Side-chain changes in a minibinder against an Acidobacteriota PDZ protein

The starting design was a helical minibinder of 78 residues, set against a PDZ domain-containing protein from Acidobacteriota. Nothing was assayed: the structures and all effects on binding are computed predictions.

Target sequence: MPSYADSSDGLKLDGVREGSPAEKAGLKAGDKVVKLAGRDVRNVYDYTQALSEMKAGQEYEVEVLRDGQRLTFKITPAVRK

Starting binder: DDDIAIVAMLFSLFGFSKNERKIAKEFIKEAKRKKSKKAKKIIKKLKKLAKRIEKEDDEEVANEFLSVFGELVELVQQ

Predicted complex (target, then binder):
């Protein structure tokens, strides 16, 4: 199985788009997503699997590690917003 | 190029920025290699849906994109 998860468990965000659901939720560049919509996220495969089961317009919880702290945010996937 | 656009659309629904080029290379290339005929059909549909989302703020089209992407994810994992 090829892997594009690089270094550690979780999906580290390289950036957060201005005006996006992630920014509105309070996520920041450098956050490491470790859980999304109730699924553990250890790598990019886990992340894409979680996304594929979500629906735009519906609110989900996302957990990240930031500076050694586990933080929980609520995010709603949306077109353009 | 088109494969990158599919991944970029997926992340744009959240506004995440994460190495979309690398993900497109590894994930979508793998799907094409493993199940080339079925994967090509799914990817073609994803490209059409992604373009519609860019032109229209249609939540139903976005949800169809996510559902079809889920078909590709399942294909790759089998």

The loop after the binder's first helix laid F14 and F16 into a hydrophobic surface formed by target L13, A22, L27, Y47, L51, M54, I75 and P77, and its backbone hydrogen-bonded to target D14, G15, R17 and A22. Binder helix 4 ran along the target from Y45 to A56, while binder D57 formed a salt bridge with target R80. Each mutant was made from, and compared with, the best design up to that point, called the parent sequence.

1. As a result of F69D and V76F, both in helix 4, predicted affinity was lost. Binder F69 had rested on target T48, and V76 had only grazed target Y45. Trading an aromatic contact for a charge may have been costly, but the mutant had no reliable pose, so its contacts could not be read.

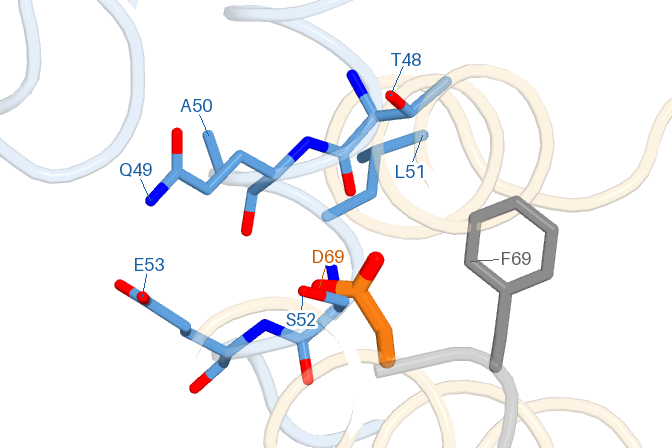
F69D near target T48, Q49 and S52, with the mutant overlaid on the parent's pose, the old side chain gray, the new one orange and target residues blue. Only one of the repeated predictions is pictured each time, with dashes for its possible hydrogen bonds; the text goes by what most predictions agree on, which may be fewer bonds.

2. Two changes were made to the binder, G15S and G70M, and the predicted outcome was a decline in binding. Loop residue G15 had shared a backbone hydrogen bond with target R17, and G70 in helix 4 had lain near target S52. Either new side chain could have crowded the interface, though again the pose was too uncertain to tell.

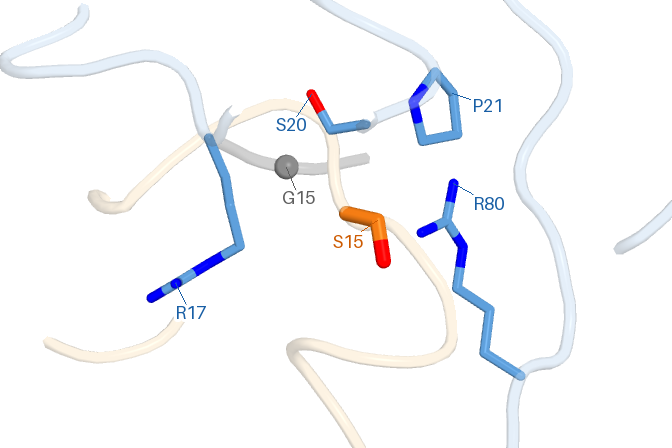
G15S beside target R17, S20, P21 and R80.

3. Following F11E and V73N, the complex showed improved binding in the model. In helix 1, binder residue 11 gave up packing on target Y47 and L51 and made a backbone hydrogen bond to target R17. In helix 4, V73 had touched target Q49, whereas N73 lay against Y45 and T48 and hydrogen-bonded to the Y45 backbone, which a valine side chain cannot do. The credit could not be divided here, and both changes entered the parent sequence.

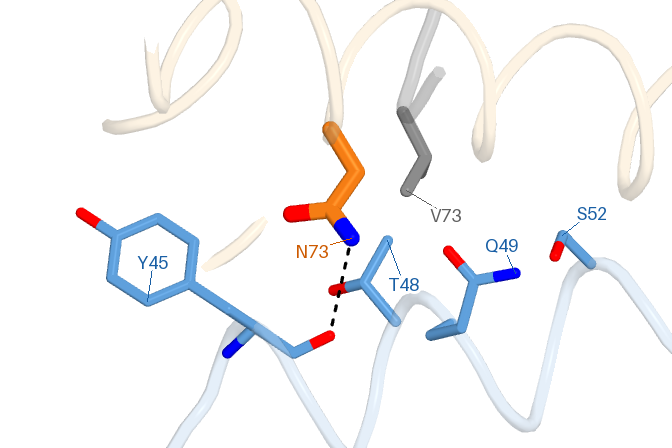
V73N with target Y45, T48, Q49 and S52.

4. In the G15D and K18L mutant, the predicted bond with the target was about as strong as in the parent sequence. Binder D15 exchanged glycine's backbone bond to target R17 for a salt bridge, and L18 in helix 2 moved from target D14 to target G15. Binder F14, however, lost its hydrogen bonds to target S20 and A22. Gains and losses may have cancelled, and neither change was kept.

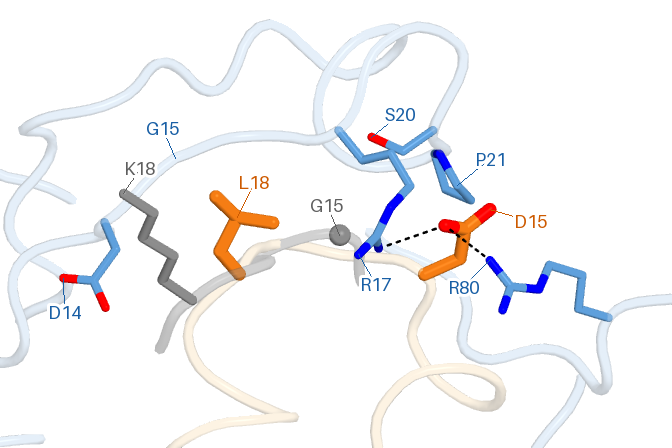
G15D and K18L near target D14, G15, R17 and P21.

5. With N63D and L66M in helix 4, the modelled association seemed to improve. Binder D63 kept asparagine's contact with target K55 and its hydrogen bond to the A56 backbone, while adding a negative charge near that lysine. Binder L66 had packed against target L51, but the longer, flexible methionine also reached K55 and A56. Either effect could have helped, and both changes were carried forward.

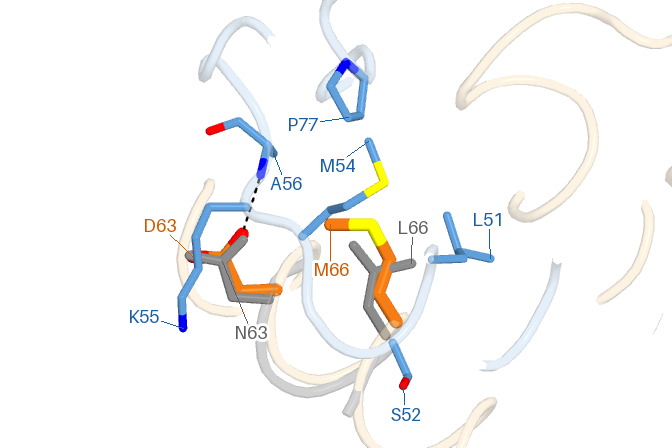
L66M and N63D against target L51, K55 and A56.

6. With S12R introduced in helix 1, predicted affinity rose. Serine had scarcely reached target P21, A78 and K81, whereas arginine lay along target R80 and K81. Since all these long side chains are positive, the benefit probably came from added packing rather than charge. R12 joined the parent sequence.

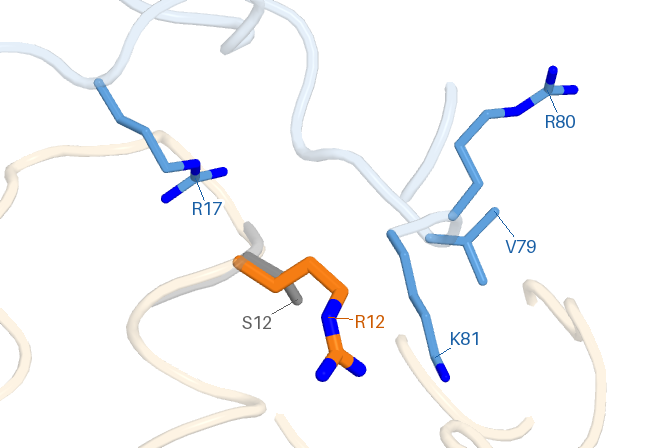
S12R beside target V79, R80 and K81.

7. As a result of L10Y and F14Y, much predicted affinity was lost. Binder residue 10 was marginal before and after. Binder F14 had sat among target Y47, L51, M54, I75 and P77, with backbone bonds to S20 and A22. Tyrosine hydrogen-bonded to the target M54 backbone but lost Y47, L51, I75 and both original bonds, suggesting that its hydroxyl fitted this pocket poorly.

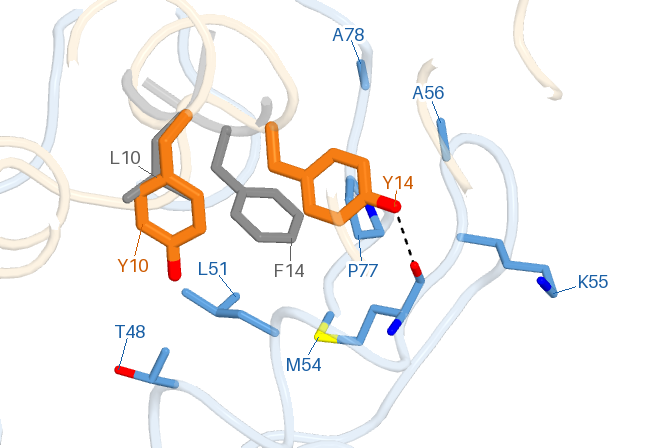
F14Y and L10Y near target L51, M54 and P77, with the old binder overlaid on the new pose.

8. The binder received F14Y and S17G, and the predicted outcome was a steep decline. This time Y14 kept the bond to target A22 and found the target L51 backbone, but again left Y47 and I75. Binder G17 gained a backbone bond to target G15, which serine had only brushed, and this evidently did not compensate.

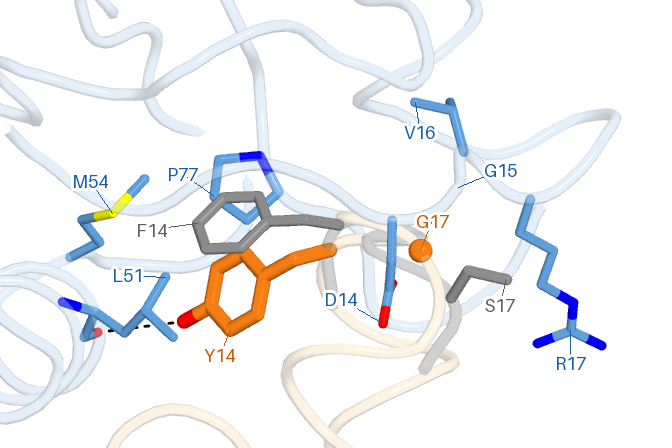
F14Y and S17G with target G15, L51, M54 and P77.

9. Following L13A and N73V, the complex showed greatly impaired binding in the model. At the end of helix 1, binder L13 had packed against target L51 and shared a backbone bond with A78, and alanine did neither. Binder V73 still touched target Y45 and T48 but lacked the hydrogen bond. The pose also shifted, so the loss could not be assigned to one site.

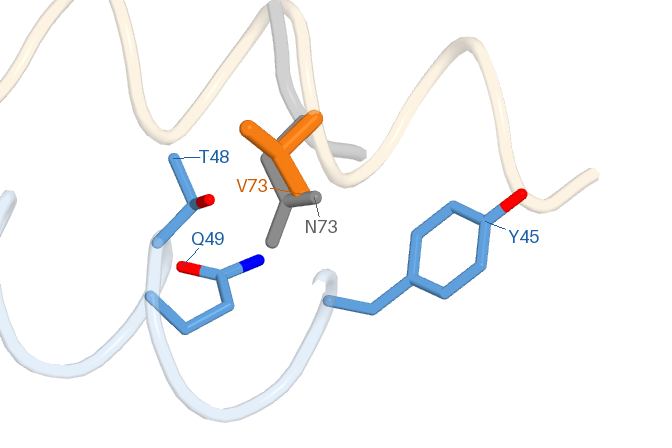
N73V beside target Y45, T48 and Q49.

10. In the F14Y single mutant, the predicted bond was far weaker than in the parent sequence. Tyrosine hydrogen-bonded to the target M54 backbone and packed only on M54 and P77, while neighboring binder L13 lost target L51 and A78. One added hydroxyl was thus sufficient for the damage, probably by keeping the ring from seating fully in its hydrophobic pocket.

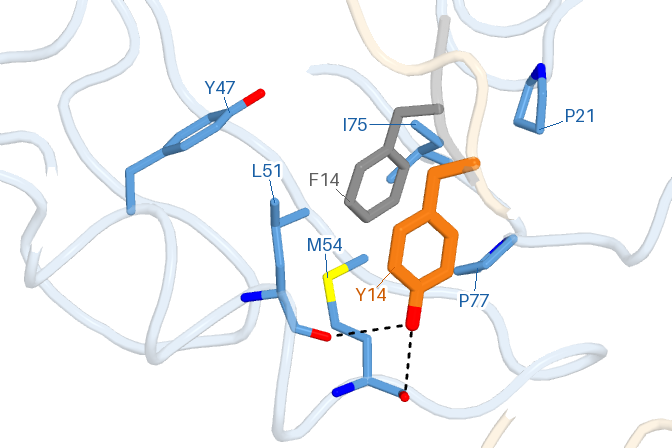
F14Y among target Y47, L51, M54, I75 and P77.

11. With F14Y and E20D, the modelled association seemed to deteriorate sharply. In helix 2, binder D20 preserved glutamate's hydrogen bond to target Y47. Binder Y14 bonded to the target L51 backbone but once more lost Y47, I75, S20 and A22. The tyrosine alone could account for the result.

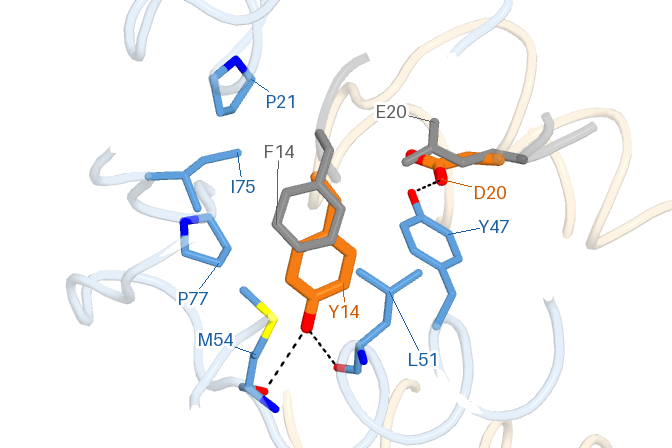
F14Y and E20D, with target Y47, L51, M54 and P77.

12. With R12N and E59L introduced, predicted affinity fell. The shorter binder N12 no longer packed along target R80 and K81, whereas L59 in helix 4 kept glutamate's contacts with target A56 and V79. Lost reach at position 12 was the likelier cause, consistent with the earlier gain from arginine.

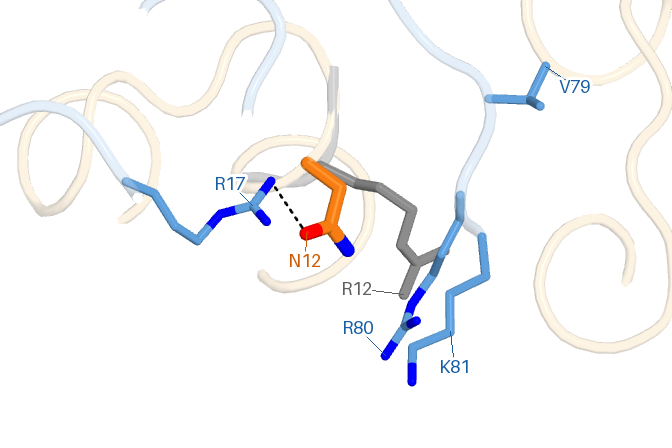
R12N near target R17, V79, R80 and K81.

13. As a result of D57P, in the loop before helix 4, a great deal of predicted affinity was lost. Aspartate had lain against target V79 and R80, but proline only skimmed V79. Farther away, binder F14 lost target S20 and Y47. Removing an acid beside the target's basic tail, or stiffening the loop, could explain the drop.

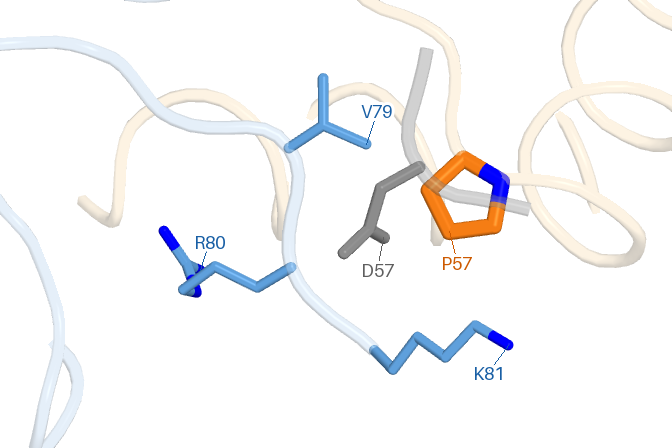
D57P beside target V79, R80 and K81.

14. A single change, S17G, was made to the binder, and the predicted outcome was a decline. Neither residue did more than graze the target around G15, so their direct contacts did not explain it. Binder N19 lost its hydrogen bond to the target D14 backbone, perhaps because glycine loosened the preceding loop.

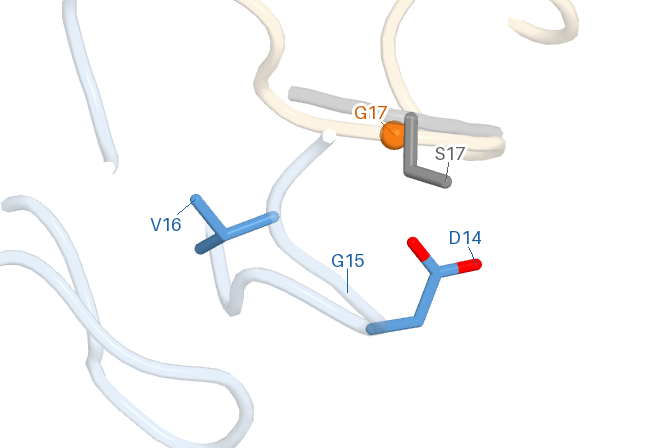
S17G next to target D14, G15 and V16.

15. Following D63Q and N73T, the complex showed severely impaired binding in the model. Binder Q63 still touched target K55 but lost both the charge and the bond to the A56 backbone. Binder T73 hydrogen-bonded to target T48 instead of the Y45 backbone. Helix 4 thus gave up its hold on the target main chain at both sites, and either loss may have mattered.

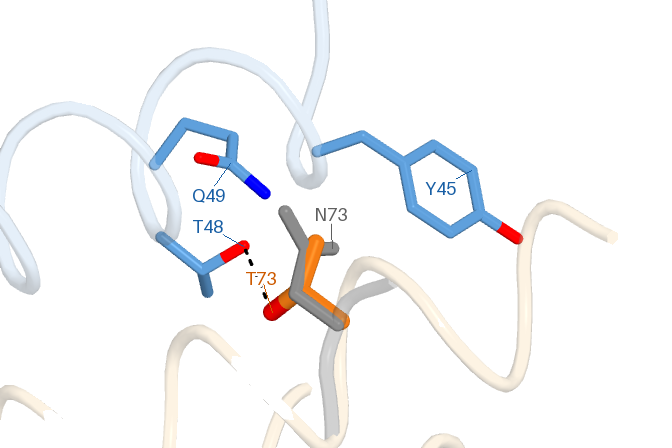
N73T with target Y45, T48 and Q49.

16. In the N73V single mutant, the predicted bond was much weaker than in the parent sequence. Valine still packed on target Y45 and T48 but could not bond to the Y45 backbone, and binder F27 lost target T48. This isolated the value of asparagine and suggested that its hydrogen bond, missing with threonine too, was what counted.

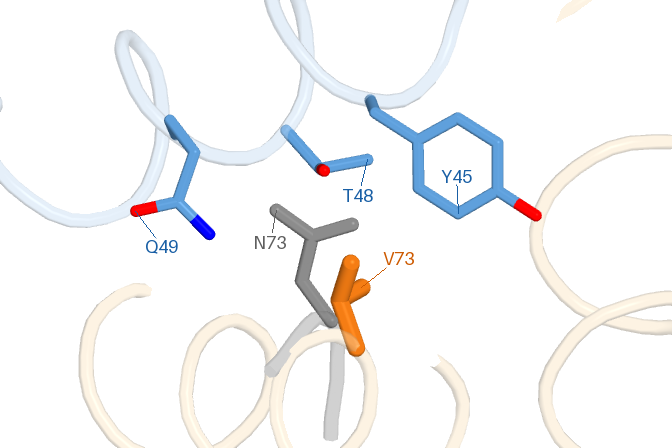
N73V against target Y45, T48 and Q49.

17. With E20D and A62E, the modelled association seemed to deteriorate greatly. Binder D20 again held target Y47. In helix 4, A62 had hardly touched target A56 and V79, while glutamate reached R80. The pose shifted, binder L13 lost target L51 and A78, and binder R12 came close to the like charge of target R80. The larger residue 62 may have displaced the binder, though it was not tested alone.

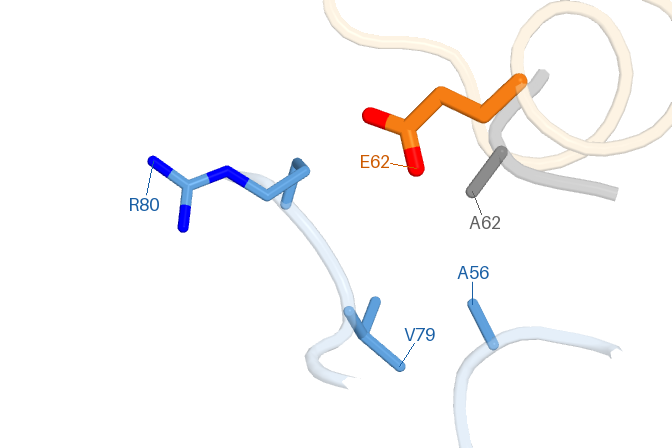
A62E near target A56, V79 and R80.

18. With N19K and F27W introduced in helix 2, predicted affinity fell steeply. Binder N19 had hydrogen-bonded to the backbone of target K12 and D14, which lysine merely brushed. Binder W27 kept phenylalanine's contacts with target Y45 and T48 but lost V44, and binder N73 stopped packing on Y45. Both the lost amide and the bulkier ring were plausible causes.

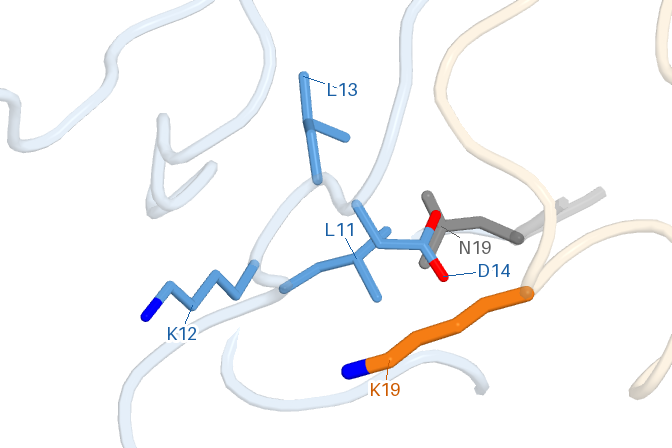
N19K beside target L11, K12, L13 and D14.

19. As a result of E20F and F69Y, much predicted affinity was lost. Binder F20 replaced the hydrogen bond to target Y47 with packing on target L11, L13 and Y47, while Y69 stayed on target T48. Binder F14 lost target Y47 and S20, so the new ring at position 20 may have disturbed the neighboring pocket, though the two changes were not separated.

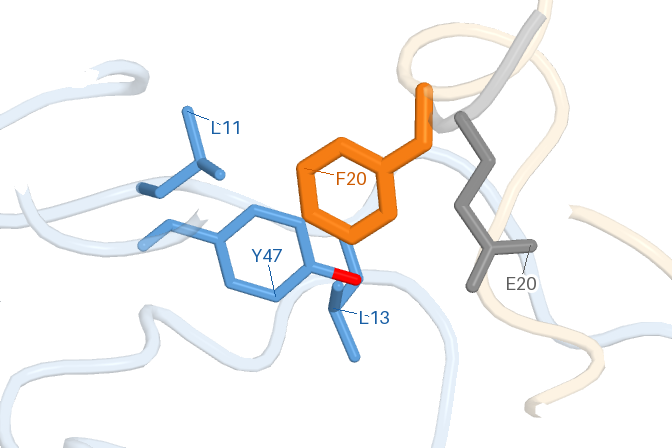
E20F against target L11, L13 and Y47.

The best design was mutant 6, carrying F11E, S12R, N63D, L66M and V73N. It had a confidently modelled interface and was predicted to bind far better than the starting design.

Final binder: DDDIAIVAMLERLFGFSKNERKIAKEFIKEAKRKKSKKAKKIIKKLKKLAKRIEKEDDEEVADEFMSVFGELNELVQQ

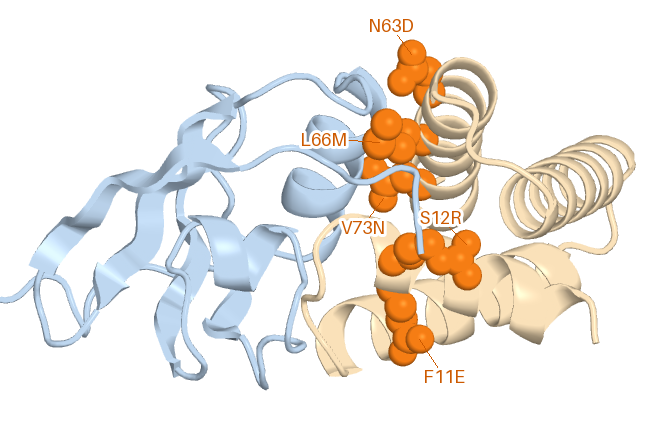
The final complex, with the target pale blue, the binder pale orange and side chains that differ from the start as orange spheres.

For this target, the predictions favor a hydrophobic center surrounded by hydrogen bonds to the main chain. Single changes gave the clearest evidence, supporting binder F14 in the pocket between target Y47 and P77, N73 at the target Y45 backbone, long R12 and acidic D57 along the target's basic tail, and serine over glycine at binder position 17. Binder F16 also filled the hydrophobic center but was never varied. Paired changes gave weaker support for binder L13 and M66 on target L51, D63 by target K55 and A56, N19 on the target K12–D14 backbone, E20 at target Y47, and F27 and F69 on target T48.

The predictions argue against tyrosine at binder position 14, valine at 73, proline at 57 and glycine at 17, and more tentatively against extra bulk at 20, 27 or 62. New contacts did not pay in the models when they came at the expense of the seating of binder F14.